The starting design is an 85-residue helical minibinder, modelled against a loop-rich face of the methylated-DNA--[protein]-cysteine S-methyltransferase from Methylophilus.

Target sequence: MKSLHDELDALVPAPFGFVGVRSDETGEVLQFLLHALPLKANPNPRAQVVADQVAAYLENPRIAWQPIQSSRGTAFQQRVWQAMRTIPVGETWTYSQLAAAVGSGPRAVANACGANPLPLFNPCHRIVASNGLGGFMQGIAGGLEIKRWLLAHEQRSQ

Starting binder: MSRRERAYRRAQRILERVRERRPDALYRVQVRAMRRGPEISSLGDEEAFDADIAAALRRNGIALPEDTLADVLALLRRVFARRRR

Co-folded model of the target and the binder:
């Protein structure tokens, strides 16, 4: 059983706290944690390469992301996450627009957004409800503040 | 809960309060701590790190009482220092 400290493989400061990077033993990046407050991270060179991209995004959201290989998620989830990546920095889609792009309904794509393992790279913060921000980070406290910050960060860069 | 864990949680709460008021300022200090942490290999390096990060906090307008500052510096060292084998 893993310890309380979770095995993070890199840690990146952010204005909203820390972004953690978790990878598996092969070096595949499994997850970004936008609310990480870890005691420490164990060094991992492969995770650090990806963490450097996270750091670059936090300085300037208009970076060109290098591909991050991930085998996580169903085929449907991966289609949804790929569609998100086509939304330009500083722009948003509604859940209905995302649903139309992947041939599905808003509820199904909202569930896929909540399951996103790599926020920022898969920009689920750019998906909003018609009447407000919608959800973020499965409703974790502080999640909507992070979403708002990310959207403002991208608007300031225009 | 141990004395070290209480100090760690206290430092975390302090950083959260600073972030609420000065998120960009704290972010710049944390980035500096991330870059300087791997340079720590001895007690002298810890003192140099602490002095450097304390100066960064002052430059960014973050004032902390002395015992609070010590807890925050210890947290940042713990998070970003390279472990020796």
């Amino acid at each position: 059983m893993k310890s309380l400290h979770d095995e993070l493989d890199a840690l990146v400061p952010a204005p909203f706290g820390f972004v953690g990077v978790r990878s598996d033993e092969t070096g595949e990046v499994l997850q970004f944690l936008l609310h990480a407050l870890p005691l420490k991270a164990n060094p991992n060179p492969r995770a650090q390469v990806v963490a450097d991209q996270v750091a670059a995004y936090l300085e300037n959201p208009r970076i060109a992301w290098q591909p991050i290989q991930s085998s996580r998620g169903t085929a449907f989830q991966q289609r949804v996450w790929q569609a998100m990546r086509t939304i330009p920095v500083g722009e948003t889609w509604t859940y209905s627009q995302l649903a139309a792009a992947v041939g599905s309904g808003p509820r199904a794509v909202a569930n896929a957004c909540g399951a996103n393992p790599l926020p920022l790279f898969n920009p689920c913060h750019r998906i909003v409800a018609s009447n407000g921000l919608g959800g973020f980070m499965q409703g974790i406290a502080g999640g909507l503040e992070i979403k708002r910050w990310l959207l403002a960060h991208e608007q300031r860069s225009q | 809960m141990s004395r070290r864990e209480r100090a760690y949680r206290r430092a975390q709460r302090i950083l959260e309060r600073v972030r609420e008021r000065r998120p960009d300022a704290l972010y710049r200090v944390q980035v500096r701590a991330m870059r300087r942490g791997p340079e720590i290999s001895s007690l002298g390096d810890e003192e140099a790190f602490d002095a450097d990060i304390a100066a960064a906090l002052r430059r960014n307008g973050i004032a902390l009482p002395e015992d609070t500052l010590a807890d925050v510096l210890a947290l940042l060292r713990r998070v970003f220092a390279r472990r020796r084998r």

Binder helix 2 gathers Tyr27, Gln30, Val31 and Met34 around target Pro13, while its Arg35 forms a salt bridge with target Glu59. From helix 1, Gln12 and Arg19 hydrogen-bond to the target backbone at Leu37 and Phe16, respectively. Phe80 in helix 4 rests on a hydrophobic patch, and the nearby Arg83 lies against target Lys40.

Nothing here is measured: the structures are predictions, and every effect on binding is a computational judgement of the modelled interface. Each trial builds on the best design so far, called the parent.

## Trial 1: Glu16Tyr + Pro23Tyr

Glu16Tyr + Pro23Tyr is predicted to be strongly deleterious. In the parent, Glu16 has no stable contact and Pro23 only grazes target Pro15. The variant cannot be placed reliably on the target. The added bulk may be hard to accommodate, but neither substitution can be blamed individually.

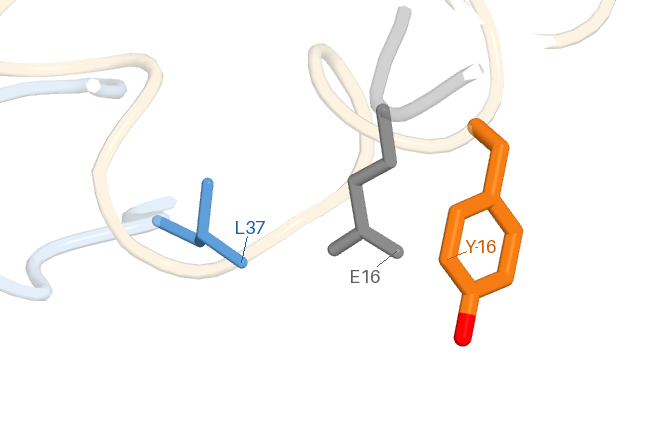
Glu16Tyr overlaid on the parent's pose near target Leu37, with the old side chain gray, the new one orange and target residues blue. These views use one predicted model apiece and draw its polar contacts as dashes; the text goes by what most predictions agree on, which may be fewer bonds.

## Trial 2: Phe80Tyr

With Phe80Tyr, predicted affinity falls sharply. Phe80 packs against target Leu11, Pro13 and Phe18, whereas tyrosine yields no dependable binding mode. The only addition is a hydroxyl, which is probably costly to bury on this nonpolar patch.

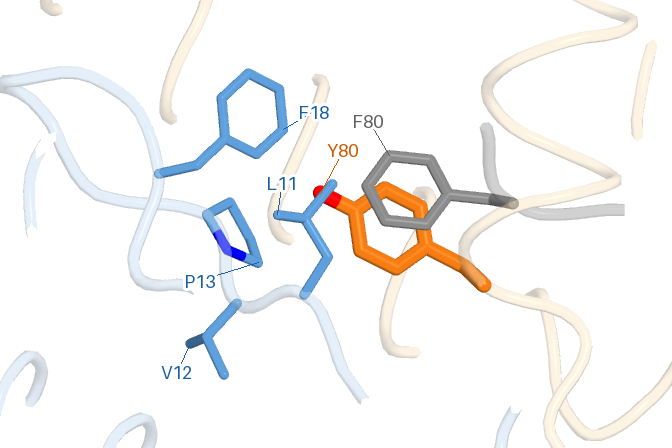
Phe80Tyr with target Leu11, Val12, Pro13 and Phe18.

## Trial 3: Tyr27Ala

The modelled interface deteriorates badly with Tyr27Ala. The tyrosine lies along target Pro13, Ala14 and Pro15, and without it the binder's placement becomes uncertain. Aromatic rings stack well on prolines, and a methyl group presumably cannot replace that surface.

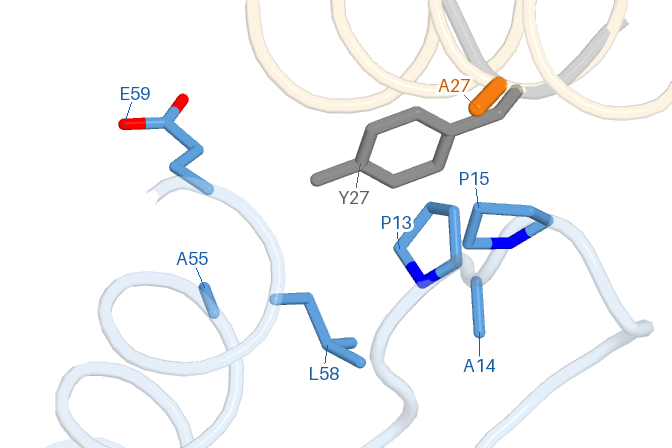
Tyr27Ala overlaid on the parent's pose, beside target Pro13, Ala14 and Pro15.

## Trial 4: Arg78Leu

Arg78Leu is predicted to be neutral. Arg78 only brushes target Leu39 and Lys40, while leucine settles against Lys40. That closer contact brings no clear advantage, so the parent keeps arginine.

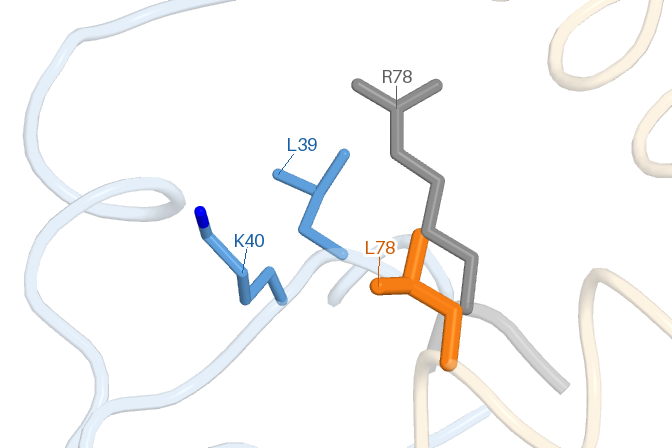
Arg78Leu with target Leu39 and Lys40.

## Trial 5: Tyr8Phe + Tyr27Val

Tyr8Phe + Tyr27Val is predicted to diminish binding greatly. Tyr8 has only a glancing contact with target Leu39, Tyr27 covers target Pro13 to Pro15, and the variant finds no convincing fit. Given trial 3, losing the ring at 27 is the likelier cause, although the pair is not separated.

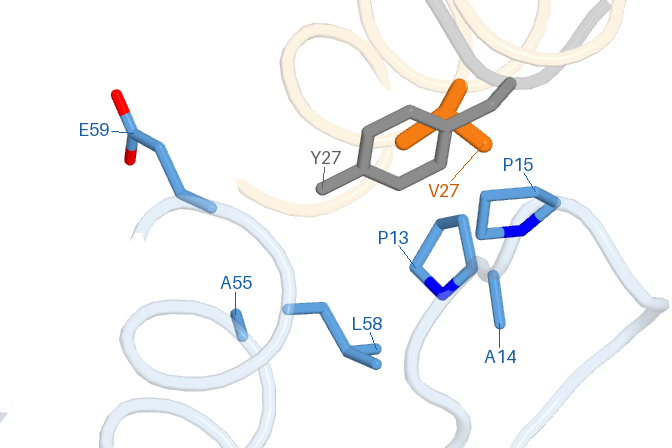
Tyr27Val with target Pro13 to Pro15, Ala55, Leu58 and Glu59.

## Trial 6: Phe80Ile

Phe80Ile causes a large fall in predicted affinity. The parent's packing on target Leu11, Pro13 and Phe18 gives way to an uncertain complex. Isoleucine is hydrophobic too, so this site appears to need the reach or flat shape of phenylalanine as well.

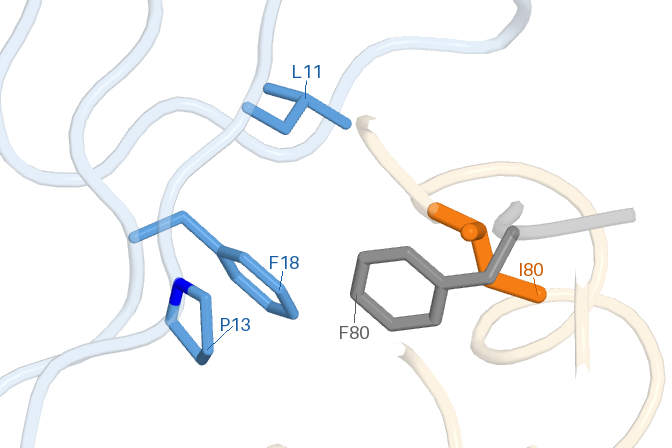
Phe80Ile with target Leu11, Pro13 and Phe18.

## Trial 7: Arg19Ile

Arg19Ile is predicted to be highly deleterious. Arg19 both leans on target Phe16 and hydrogen-bonds to its backbone, and the variant has no trustworthy docked position. Isoleucine is shorter and its side chain cannot donate a hydrogen bond, either of which could matter.

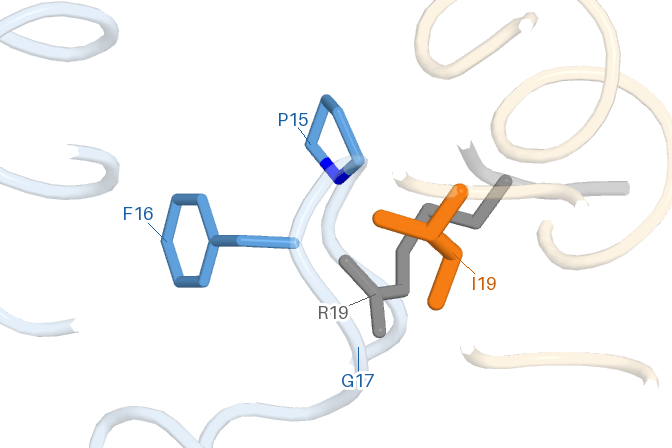
Arg19Ile with target Pro15, Phe16 and Gly17.

## Trial 8: Leu57Phe

The modelled interface improves with Leu57Phe, which is carried forward. Neither side chain at this helix 3 position makes a persistent target contact, so contacts do not explain the gain. Better packing within the binder is one possibility.

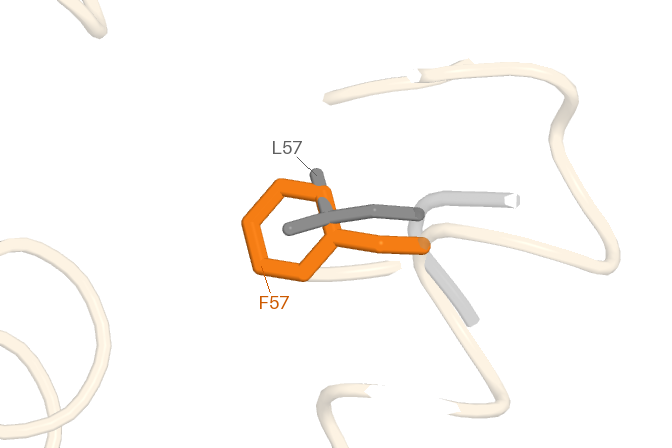
Leu57Phe, with no target residue close enough to draw.

## Trial 9: Arg78Trp

Arg78Trp is predicted to boost binding and joins the parent. Where arginine only skims target Lys40, Trp78 packs against Leu39 and Lys40 and makes a backbone hydrogen bond to Lys40. Binder Val79 also gains contact with target Leu39. Since leucine is neutral in trial 4, the benefit probably reflects the broad indole ring more than hydrophobicity or charge removal alone.

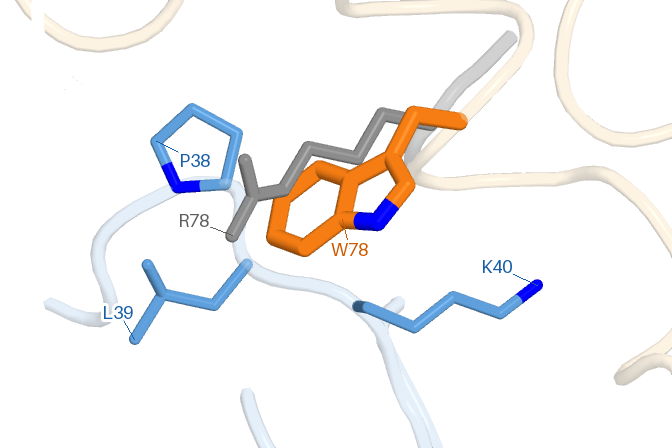
Arg78Trp with target Pro38, Leu39 and Lys40.

## Trial 10: Pro23Val + Val79Lys

Predicted affinity falls steeply with Pro23Val + Val79Lys. In the parent, Pro23 lightly touches target Pro15 and Val79 sits on target Pro38 and Leu39. The variant has no well-defined placement. A charge on that nonpolar surface is a plausible problem, but Pro23Val may also be responsible.

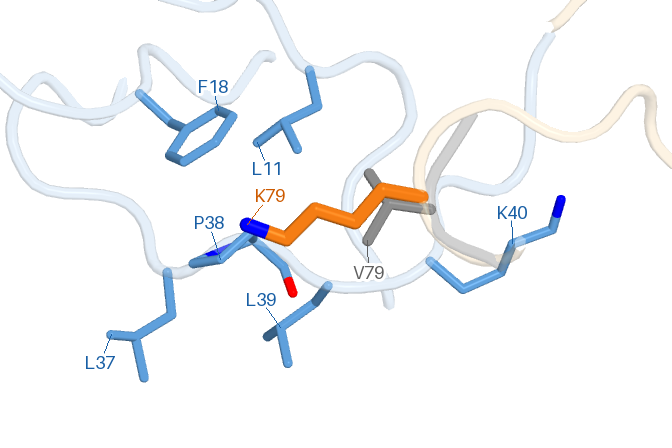
Val79Lys overlaid on the parent's pose, near target Leu11, Phe18 and Leu37 to Lys40.

## Trial 11: Tyr27Leu + Trp78Gln

Tyr27Leu + Trp78Gln is predicted to be severely deleterious. It removes the rings that cover target Pro13 to Pro15 and Leu39 to Lys40, and no reliable complex emerges. Earlier trials suggest that both rings matter, so this does not show how Leu27 would fare alone.

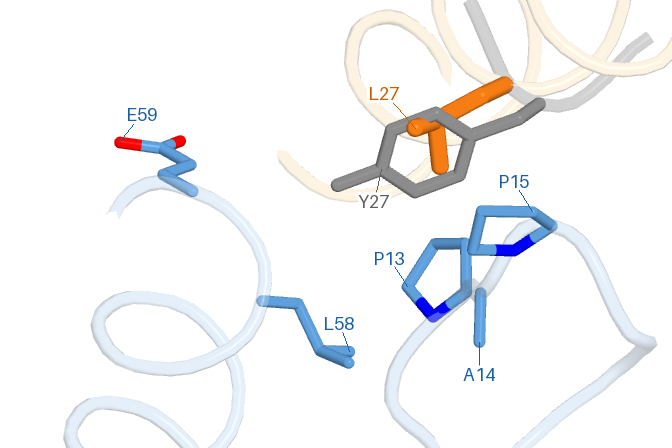
Tyr27Leu with target Pro13 to Pro15, Leu58 and Glu59.

## Trial 12: Pro23Val + Val79Met

With Pro23Val + Val79Met, the modelled interface deteriorates greatly. Val23 sits more closely on target Pro15, and Met79 keeps target Pro38 while trading Leu39 for Leu11 and Phe18. Binder Met34 also reaches target Ala55. However, binder Arg19 loses its packing on target Phe16 and Gly17, and binder Ala81 loses its backbone hydrogen bond to target Lys40.

The new contacts seem to come at the expense of more useful ones. Pro23Val is shared with trial 10, so losing the proline could underlie both results.

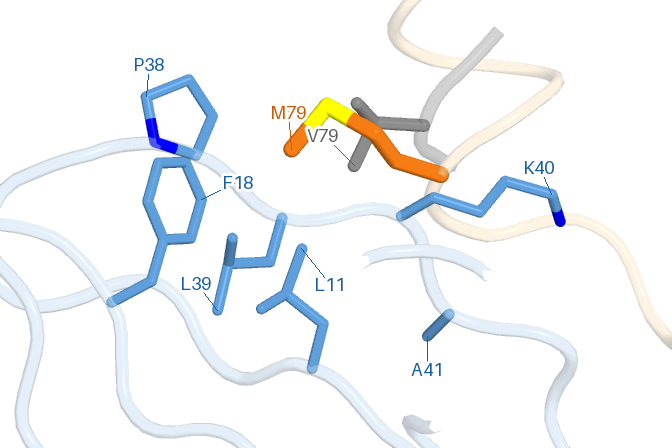
Val79Met with target Leu11, Phe18 and Pro38 to Ala41.

## Trial 13: Arg35Lys

Arg35Lys leaves predicted affinity about the same and is not kept. The salt bridge to target Glu59 disappears, and lysine finds no lasting partner. That ion pair apparently contributes little, as is common where water competes for the charges.

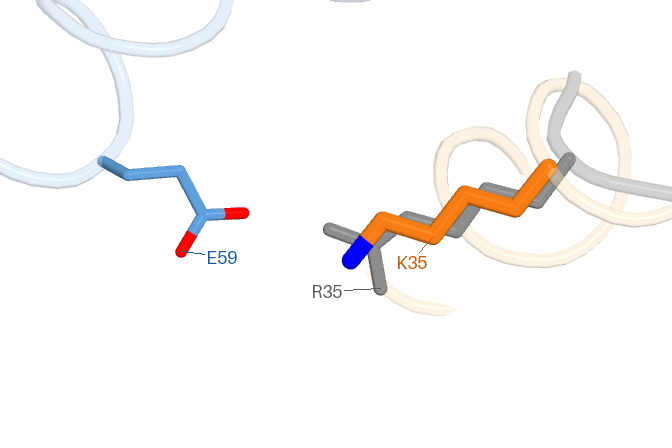
Arg35Lys with target Glu59.

## Trial 14: Arg83Gln

The modelled interface is about as good with Arg83Gln, and the parent stands. Arg83 lies against target Lys40, which glutamine hardly reaches. Either this loop contact is minor, or the lost packing is offset by removing a like-charge pairing.

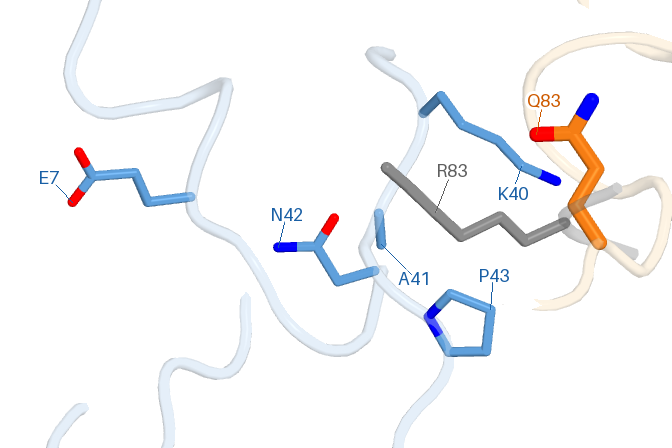
Arg83Gln with target Glu7 and Lys40 to Pro43.

## Trial 15: Arg19Phe

Arg19Phe is predicted to diminish binding drastically. In this parent, Arg19 rests on target Phe16 and Gly17, while phenylalanine leaves the binding mode unresolved. Together with Arg19Ile, this suggests that hydrophobic bulk cannot stand in for a long, flexible side chain with a polar tip.

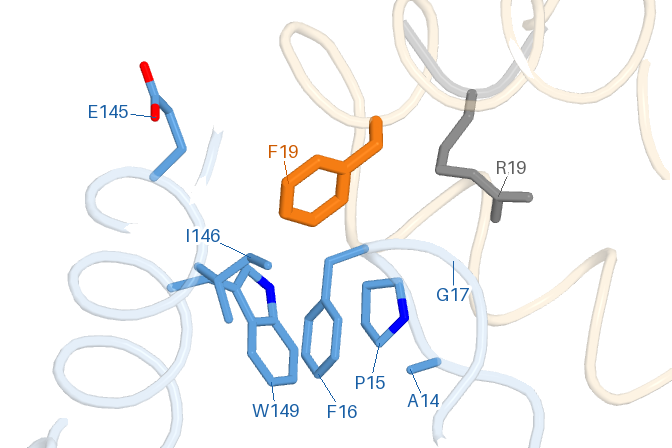
Arg19Phe with target Ala14 to Gly17, Glu145, Ile146 and Trp149.

## Trial 16: Ile14Thr + Arg22His

Predicted affinity rises with Ile14Thr + Arg22His, and both are carried forward. Position 14 in helix 1 and position 22 in the following loop have no consistent target contact before or after. The contacts offer no explanation, and the gain cannot be assigned to either substitution.

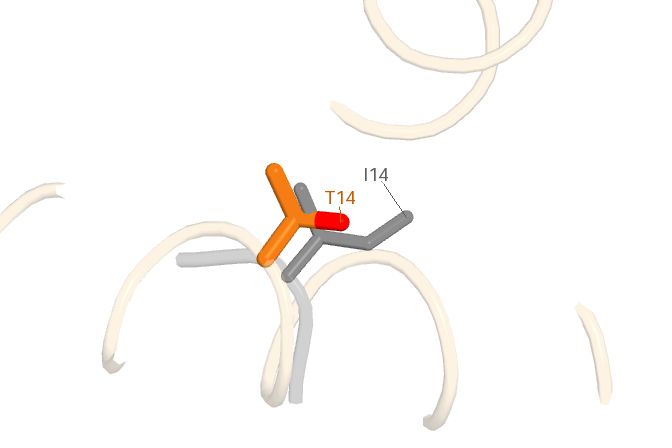
Ile14Thr, with no target residue near enough to show.

## Trial 17: Tyr27Arg

Tyr27Arg is predicted to be strongly deleterious. With the ring over target Pro13, Ala14 and Pro15 gone, the binder again lacks a credible placement. Arginine is large, so size alone seems insufficient, and the aromatic face is probably what counts.

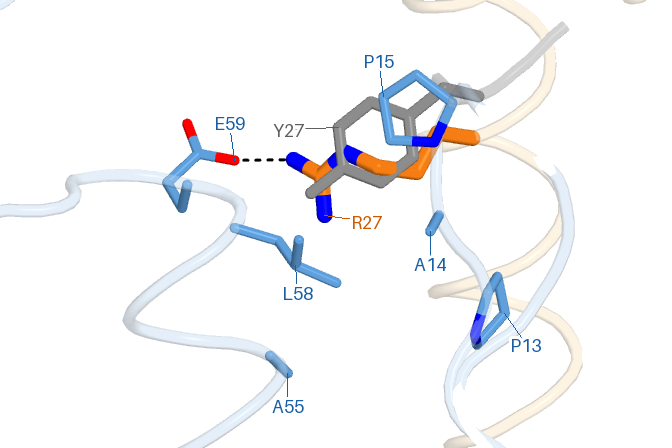
Tyr27Arg with target Pro13 to Pro15, Ala55, Leu58 and Glu59.

## The best design

The best design carries Ile14Thr + Arg22His + Leu57Phe + Arg78Trp. Its interface is confidently modelled and is predicted to be far better than the starting one.

Final binder: MSRRERAYRRAQRTLERVRERHPDALYRVQVRAMRRGPEISSLGDEEAFDADIAAAFRRNGIALPEDTLADVLALLRWVFARRRR

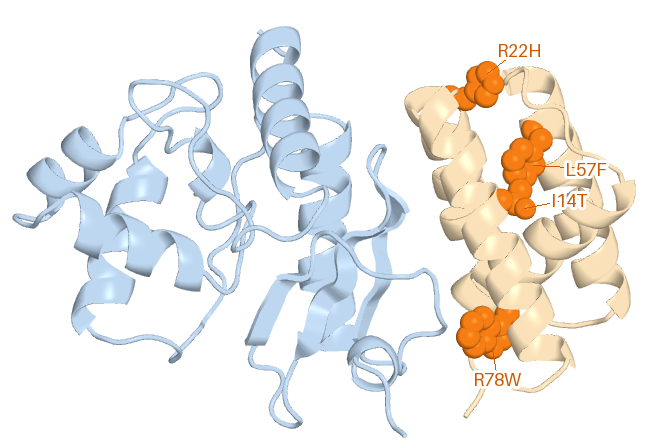
The whole final complex, with the target pale blue, the binder pale orange and side chains that differ from the start as orange spheres.

## What this target wants

The predictions favor a binder that covers both target Pro13 to Phe18 and the target loop from Pro38 to Lys40. On the first stretch, they favor an aromatic tyrosine at binder position 27, a nonpolar phenylalanine at 80 and a long, polar-tipped arginine at 19. On the second, they favor a broad tryptophan at 78, accompanied by packing from binder Val79 and hydrogen bonds from binder Gln12 and Ala81. Away from the interface, they prefer Phe57 and the Thr14 and His22 pair in the binder, while Arg35 and Arg83 each tolerate the polar replacement tried.

The predictions argue against removing the ring at 27, using a hydroxylated or branched side chain at 80, or making 19 hydrophobic. They also suggest leaving binder Pro23 and Val79 alone, although that evidence comes only from paired substitutions.